User: The target is the archaeal ribonuclease VapC.

Target sequence: MTETIVFDTEPLIAYLDDEPGSDTVEAWIDRVASGEVEGYVSPVTKTEVLYVGSRVGFRPGAVRASLERLEELGVTVSDPRACWDSAAALKEAYTMALGDAYALATADAVGGTLLVGADDDFDEVDADIVRFRDEPA

Starting binder: HLTGEERAERARRNRRNVERLERYKREVEELLASGKLSAEGRKKAERAKARIESLLASNAGGVDLLDRQVERYEPMVEMLRANA

This is the structural model for those sequences.
């Protein structure tokens, strides 16, 4: 009954960097904080957010602190041991980066919807996804 | 239901956070005026200024504590300054 959302890298970067569509990601985060929605993030997604956040110019540690705040408000870090083999199957079945495959495998494992951006990798995926924006920043 | 003391503490916290966001807005304005931001940095700074202005305007009565907004814009302003 409770809705479950899994955050991919692009939404979290858009939230951190205040990109177009960030208010939609913020609304999902607010729903997690209130307990209305269960929120998850893969450790692989956390890794990607760290180096992409650094690449866009955030100081060492600021991105880590932002991820820690999300976890404090209720976003659960998933256990990759539950989905590593399904991530491999997804990577083979679709043209997608390994991080995308883990994010999608995480959503499947927790019975949730994957929150993604405009990434074409998800255009042909037969899975439960929702986009926070239709075009990249 | 909040007690009177709880309402007073929330109001003080909101006031401190409003003051922080006003400071971040001023810092962004100084960066914009400096002429040192790249084209991409200026775009981000203008968006941040507009968002902070909107947050402050929509927070009439001080009901929203704005904690997450302070947490979000503090590193943003720091990043813009470091990259100027």
């Amino acid at each position: 009954m409770t809705e479950t959302i899994v955050f991919d890298t692009e939404p979290l970067i858009a939230y951190l960097d205040d990109e177009p569509g960030s208010d939609t990601v913020e609304a999902w985060i607010d729903r997690v904080a209130s307990g209305e929605v269960e929120g998850y993030v893969s450790p692989v997604t956390k890794t990607e957010v760290l180096y992409v956040g650094s690449r866009v110019g955030f100081r060492p540690g600021a991105v880590r602190a932002s991820l820690e705040r999300l976890e404090e408000l209720g976003v659960t870090v998933s256990d990759p041991r539950a989905c590593w083999d399904s991530a491999a199957a997804l990577k083979e079945a679709y043209t997608m980066a390994l991080g995308d495959a883990y994010a999608l495998a995480t959503a499947d494992a927790v019975g949730g919807t994957l929150l993604v951006g405009a990434d074409d990798d998800f255009d042909e995926v037969d899975a439960d996804i929702v986009r926070f924006r239709d075009e990249p920043a | 239901h909040l007690t009177g003391e709880e309402r007073a503490e929330r109001a003080r916290r909101n006031r401190r956070n409003v003051e922080r966001l006003e400071r971040y807005k001023r810092e962004v304005e100084e960066l914009l005026a400096s002429g040192k931001l790249s084209a991409e940095g200026r775009k981000k700074a203008e968006r941040a200024k507009a968002r902070i202005e909107s947050l402050l305007a929509s927070n009439a009565g001080g009901v929203d504590l704005l904690d997450r907004q302070v947490e979000r814009y503090e590193p943003m302003v720091e990043m813009l300054r470091a990259n100027a």

The structures and outcomes here are all computed predictions, with no binding measurements behind them. How does the design with Lys44Leu, in the binder's second helix, compare with the start?

Advisor: It ranks far lower. Binder Lys44 forms a salt bridge with target Asp17, and with leucine there the binder cannot be placed reliably on the target. Leucine has no charge, so the lost pairing is the likely cause. The start remains the current lead.

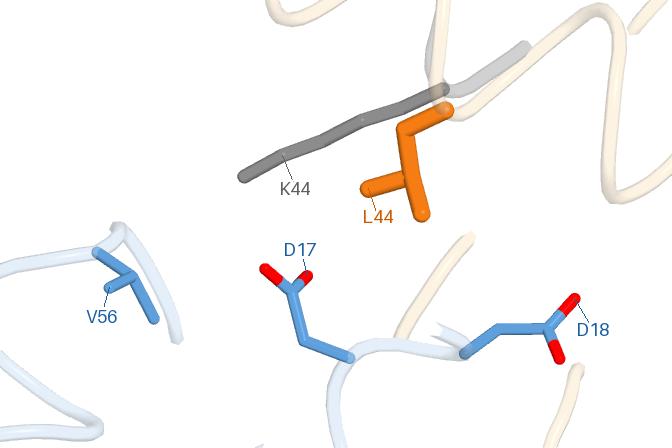
Lys44Leu laid onto the earlier pose near target Asp17, with the old side chain gray, the new one orange and target residues blue. Throughout, dashed lines are the polar contacts of just the one model drawn; some don't hold up in repeat predictions, and the text doesn't count them.

User: What about Lys44Met with Arg47Lys, in the same helix?

Advisor: The pair ranks far below the current lead, with no dependable binding arrangement. Binder Arg47 lies against target Asp18, forms a salt bridge with it, and hydrogen bonds to the target backbone at Asp18 and Glu19. Lysine keeps that charge but has fewer hydrogen bond donors, while methionine removes the charge facing target Asp17. Either replacement could be responsible.

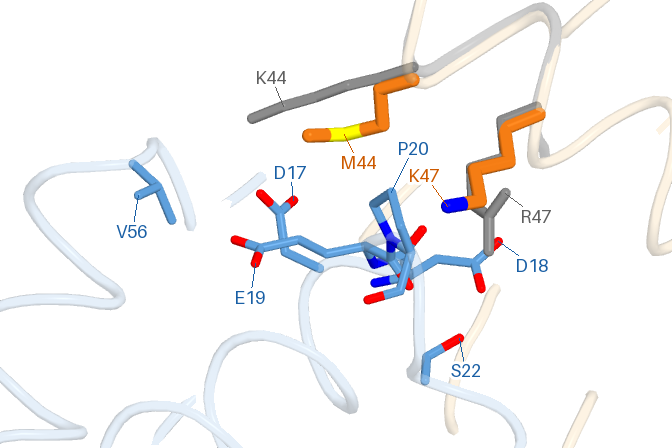
Lys44Met and Arg47Lys laid onto the earlier pose near target Asp17, Asp18 and Glu19.

User: And Lys44Ile alone?

Advisor: This design also ranks far lower, and its position on the target is uncertain. Isoleucine differs from leucine in its branching, but is equally unable to pair with target Asp17.

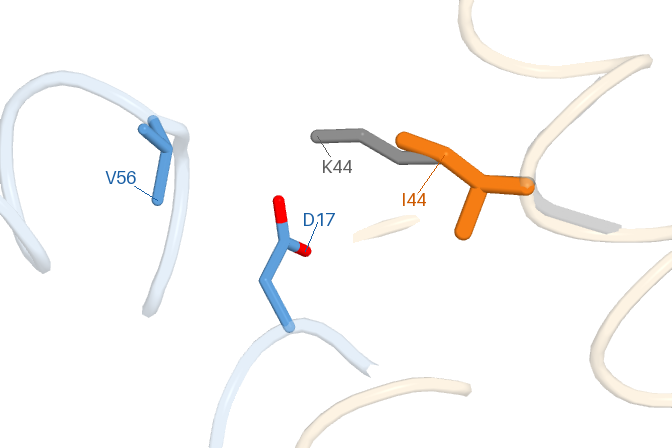
Lys44Ile laid onto the earlier pose beside target Asp17 and Val56.

User: How does Lys44Tyr fare?

Advisor: It ranks far lower than the current lead, and no trustworthy complex emerges. Tyrosine can donate a hydrogen bond, but a neutral hydroxyl is apparently a poor substitute for a positive charge next to target Asp17.

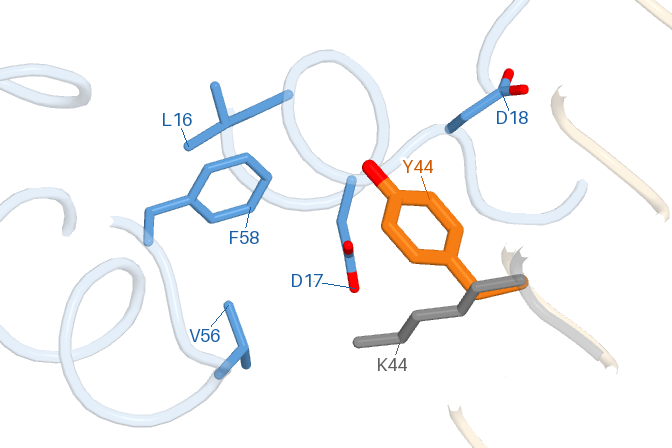
Lys44Tyr laid onto the earlier pose near target Asp17, Val56 and Phe58.

User: What does Arg51Lys do, farther along the second helix?

Advisor: It ranks about level, so the current lead is unchanged. Binder Arg51 forms a salt bridge with target Glu26, and lysine keeps it while also reaching target Asp23. Either positive side chain seems to suit this acidic patch, and the added pairing brings no clear gain.

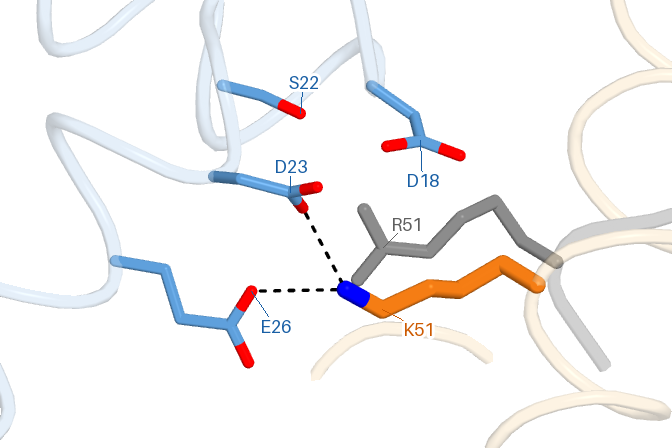
Arg51Lys with target Asp23 and Glu26.

User: Suppose Arg47Ile is combined with Glu78Asp, in the binder's third helix?

Advisor: That design ranks far lower and has no reliable placement. Isoleucine cannot reproduce the arginine's salt bridge to target Asp18 or its hydrogen bonds to the target backbone. Binder Glu78 rests against target Arg59 and pairs with its charge, and aspartate offers the same charge on a shorter arm. Chemistry points toward Arg47Ile as the cause, though this design alone cannot separate the two.

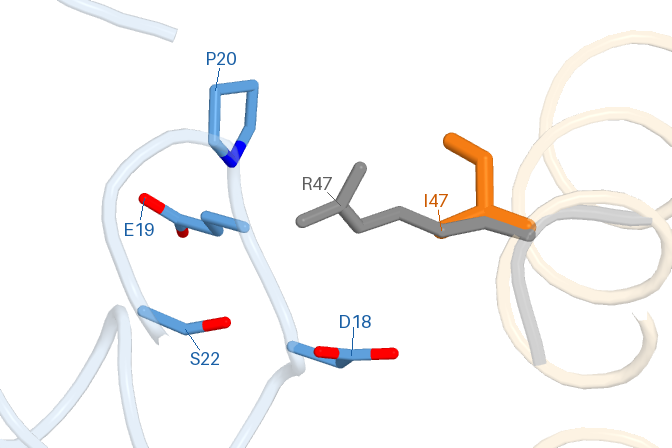
Arg47Ile laid onto the earlier pose near target Asp18 and Glu19.

User: What about Ala48Arg in the second helix with Met79Glu in the third?

Advisor: Together they rank far lower, leaving the binding arrangement in doubt. Binder Ala48 only grazes target Asp18, while binder Met79 lies against Gly57 and Phe58 in a target loop. Glutamate may be too polar for that surface, or arginine too bulky for the alanine's place, but neither replacement is tested alone.

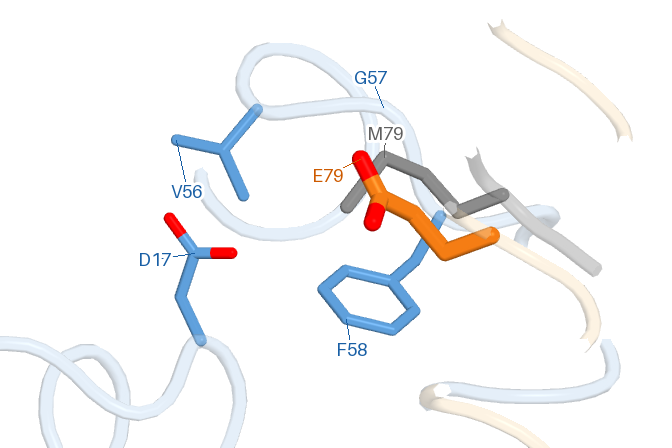
Met79Glu with target Gly57 and Phe58.

User: How does Arg72Glu, in the third helix, compare?

Advisor: It ranks far below the current lead. Binder Arg72 forms salt bridges with target Asp18 and Glu26, hydrogen bonds to target Ser22, and leans on target Tyr15 while hydrogen bonding to its backbone. Glutamate would put a negative charge between acidic residues, which plausibly explains why no convincing complex is predicted.

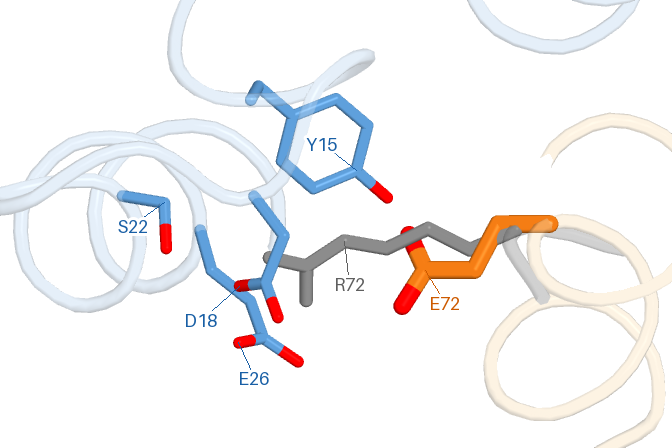
Arg72Glu laid onto the earlier pose among target Tyr15, Asp18, Ser22 and Glu26.

User: And Pro75Arg with Glu78Trp, in that same helix?

Advisor: The ranking is far lower, and the binder's placement is unresolved. In the current lead, Pro75 sits against target Phe58 and Glu78 pairs with target Arg59. The replacements add bulk, remove that pairing and bring a positive charge near the target arginine. Any of these could contribute.

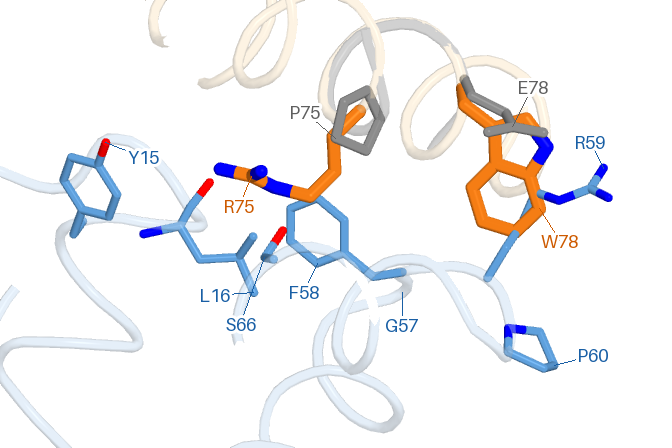
Pro75Arg and Glu78Trp laid onto the earlier pose near target Phe58 and Arg59.

User: What happens with Arg51Tyr?

Advisor: It ranks far lower, without a credible fit to the target. Tyrosine cannot form the salt bridge to target Glu26. Since lysine is tolerated here, positive charge looks like the important feature of binder position 51.

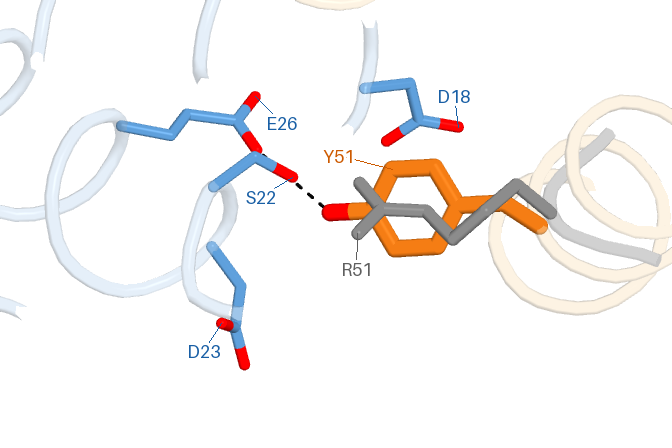
Arg51Tyr with target Asp18, Asp23 and Glu26.

User: What does Glu78Asp do by itself?

Advisor: The ranking is essentially unchanged, and the start stays the current lead. Aspartate keeps the salt bridge to target Arg59, though it no longer nestles against that residue. This suggests that Arg47Ile drives the drop when the two are combined.

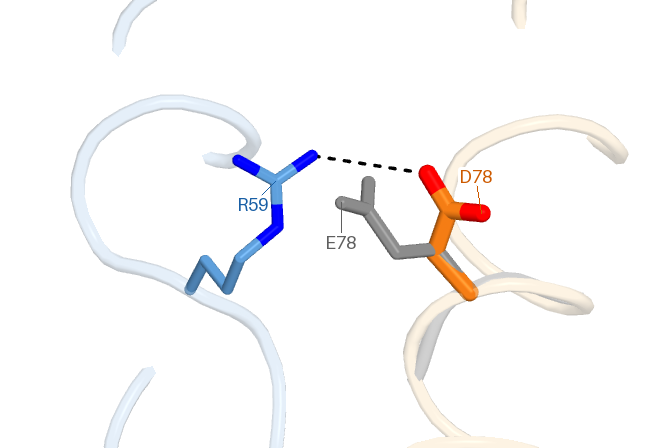
Glu78Asp with target Arg59.

User: And Arg47Tyr?

Advisor: This design ranks far lower, and its contacts cannot be read with confidence. Like isoleucine, tyrosine gives up the charge facing target Asp18, and it probably cannot match arginine's hydrogen bonding to the backbone of that loop.

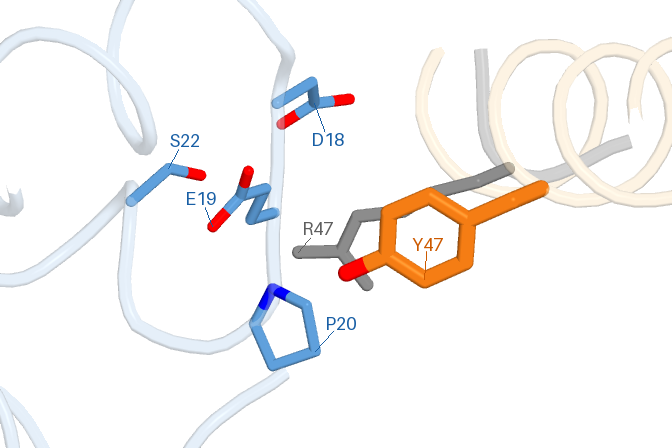
Arg47Tyr with target Asp18, Glu19 and Pro20.

User: How about Met76Ile with Glu78Asp, both in the third helix?

Advisor: The pair ranks higher, and both replacements carry forward in the new current lead. Binder Met76 lies against target Asp17, whereas Ile76 meets target Phe58, a more natural partner for a hydrophobic side chain. Binder Asp78 now only brushes target Arg59. Because Glu78Asp alone changes little, the isoleucine probably supplies the gain.

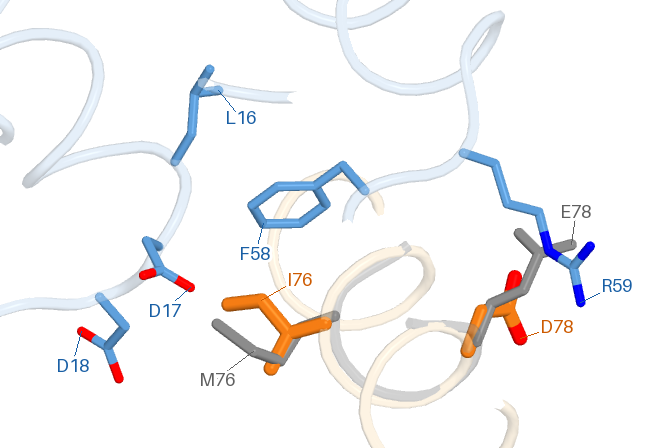
Met76Ile and Glu78Asp with target Asp17, Phe58 and Arg59.

User: What does Arg68Tyr do, early in the third helix?

Advisor: It ranks far higher and becomes the current lead. Binder Arg68 forms a salt bridge with target Asp30. Tyrosine hydrogen bonds to that aspartate instead and settles against target Ala33, Arg69 and Leu73. Elsewhere, hydrogen bonds from binder Gln69 to target Glu26 and from binder Tyr73 to target Asp18 disappear. Covering nonpolar surface with a ring apparently outweighs those losses.

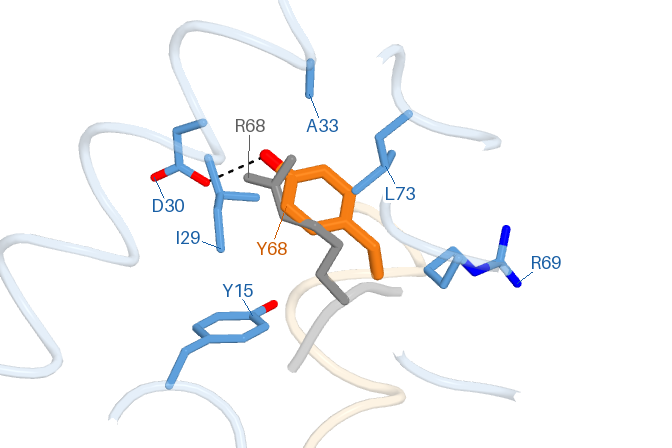
Arg68Tyr with target Asp30, Ala33, Arg69 and Leu73.

User: And Tyr68Met, made on that design?

Advisor: It ranks lower, so tyrosine stays. Methionine loses the hydrogen bond to target Asp30 and lies against target Tyr15, Glu26, Ile29 and Asp30, with its own backbone hydrogen bonding to Tyr15. Binder Arg51 gains contact with target Asp18 and a hydrogen bond to target Ser22, and binder Leu66 meets target Asp30. These contacts do not readily explain the drop, though a flexible chain may fill the site less well than a ring.

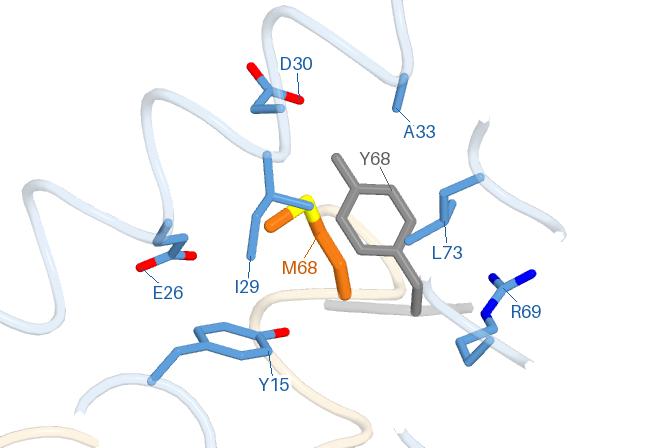
Tyr68Met with target Tyr15, Glu26, Ile29 and Asp30.

User: How does Lys44Tyr fare on the current lead?

Advisor: It ranks far lower here too, and lysine is kept. This time the tyrosine is modelled hydrogen bonding to both the side chain and the backbone of target Asp17. Those bonds replace the salt bridge, which strengthens the inference that the charge itself matters.

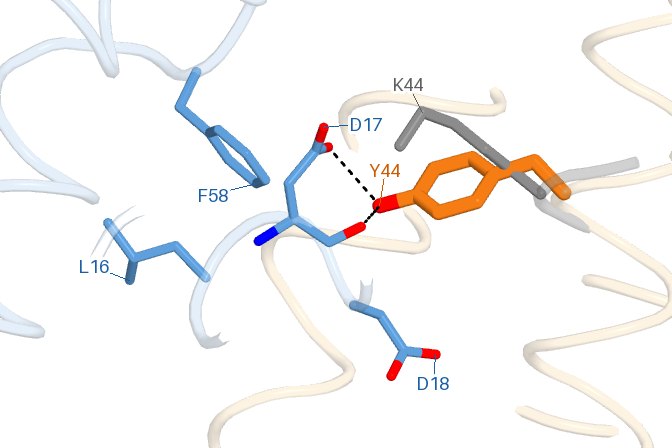
Lys44Tyr with target Leu16, Asp17 and Asp18.

User: What about Tyr68Phe?

Advisor: It ranks higher and takes over as the current lead. Without the hydroxyl, the hydrogen bond to target Asp30 goes. The ring leaves target Ala33 and Arg69 to lie against target Tyr15, Glu26, Ile29 and Asp30 while still touching Leu73, and the residue's backbone hydrogen bonds to Tyr15. Binder Gln69 regains its hydrogen bond to target Glu26, and binder Arg51 and Leu66 come against target Asp18 and Asp30, respectively.

Methionine makes many of the same contacts, so the advantage may come from a rigid ring that also reaches target Leu73.

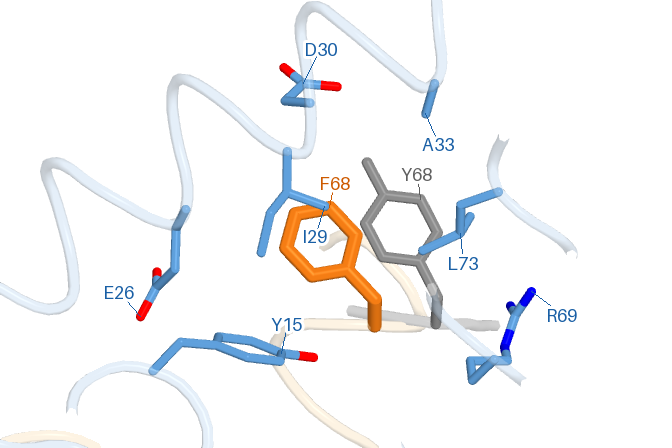
Tyr68Phe with target Tyr15, Glu26, Ile29, Asp30 and Leu73.

User: Which design ranks highest overall?

Advisor: The one carrying Arg68Phe, Met76Ile and Glu78Asp. It ranks far higher than the start, and its interface is predicted with confidence.

Its sequence is: HLTGEERAERARRNRRNVERLERYKREVEELLASGKLSAEGRKKAERAKARIESLLASNAGGVDLLDFQVERYEPIVDMLRANA

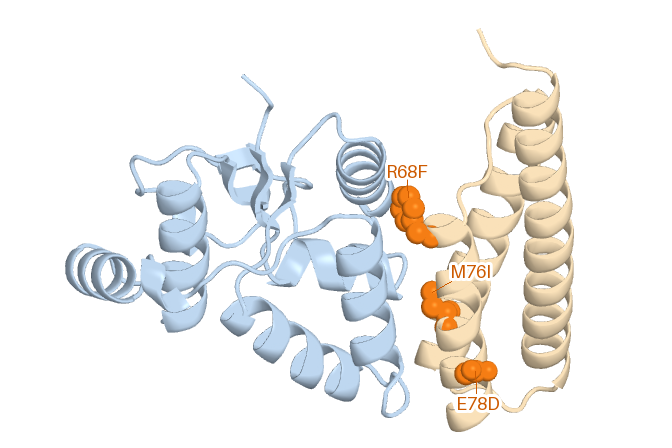
The whole final complex, with the target pale blue, the binder pale orange, and binder Phe68, Ile76 and Asp78 as orange spheres.

User: What does this target want from a binder?

Advisor: The predictions favor positive side chains facing the target's acidic Asp17, Asp18 and Glu26. On the binder, that means lysine at 44, arginine at 47 and 72, and arginine or lysine at 51. Lysine at 47 remains unsettled, since it appears only alongside another replacement.

Beside that charged core, they favor hydrophobic contact. At binder position 68, an aromatic ring does best, with phenylalanine against target Tyr15, Ile29 and Leu73 ranking above tyrosine. Around target Phe58, the top design uses binder Pro75, Ile76 and Met79, while binder position 78 accepts either acidic residue.

The changes to avoid are uncharged replacements at binder positions 44, 47 and 51, and charge reversal at 72. Charged residues at 48, 75 or 79 and tryptophan at 78 also look unfavorable, though that evidence comes only from paired replacements.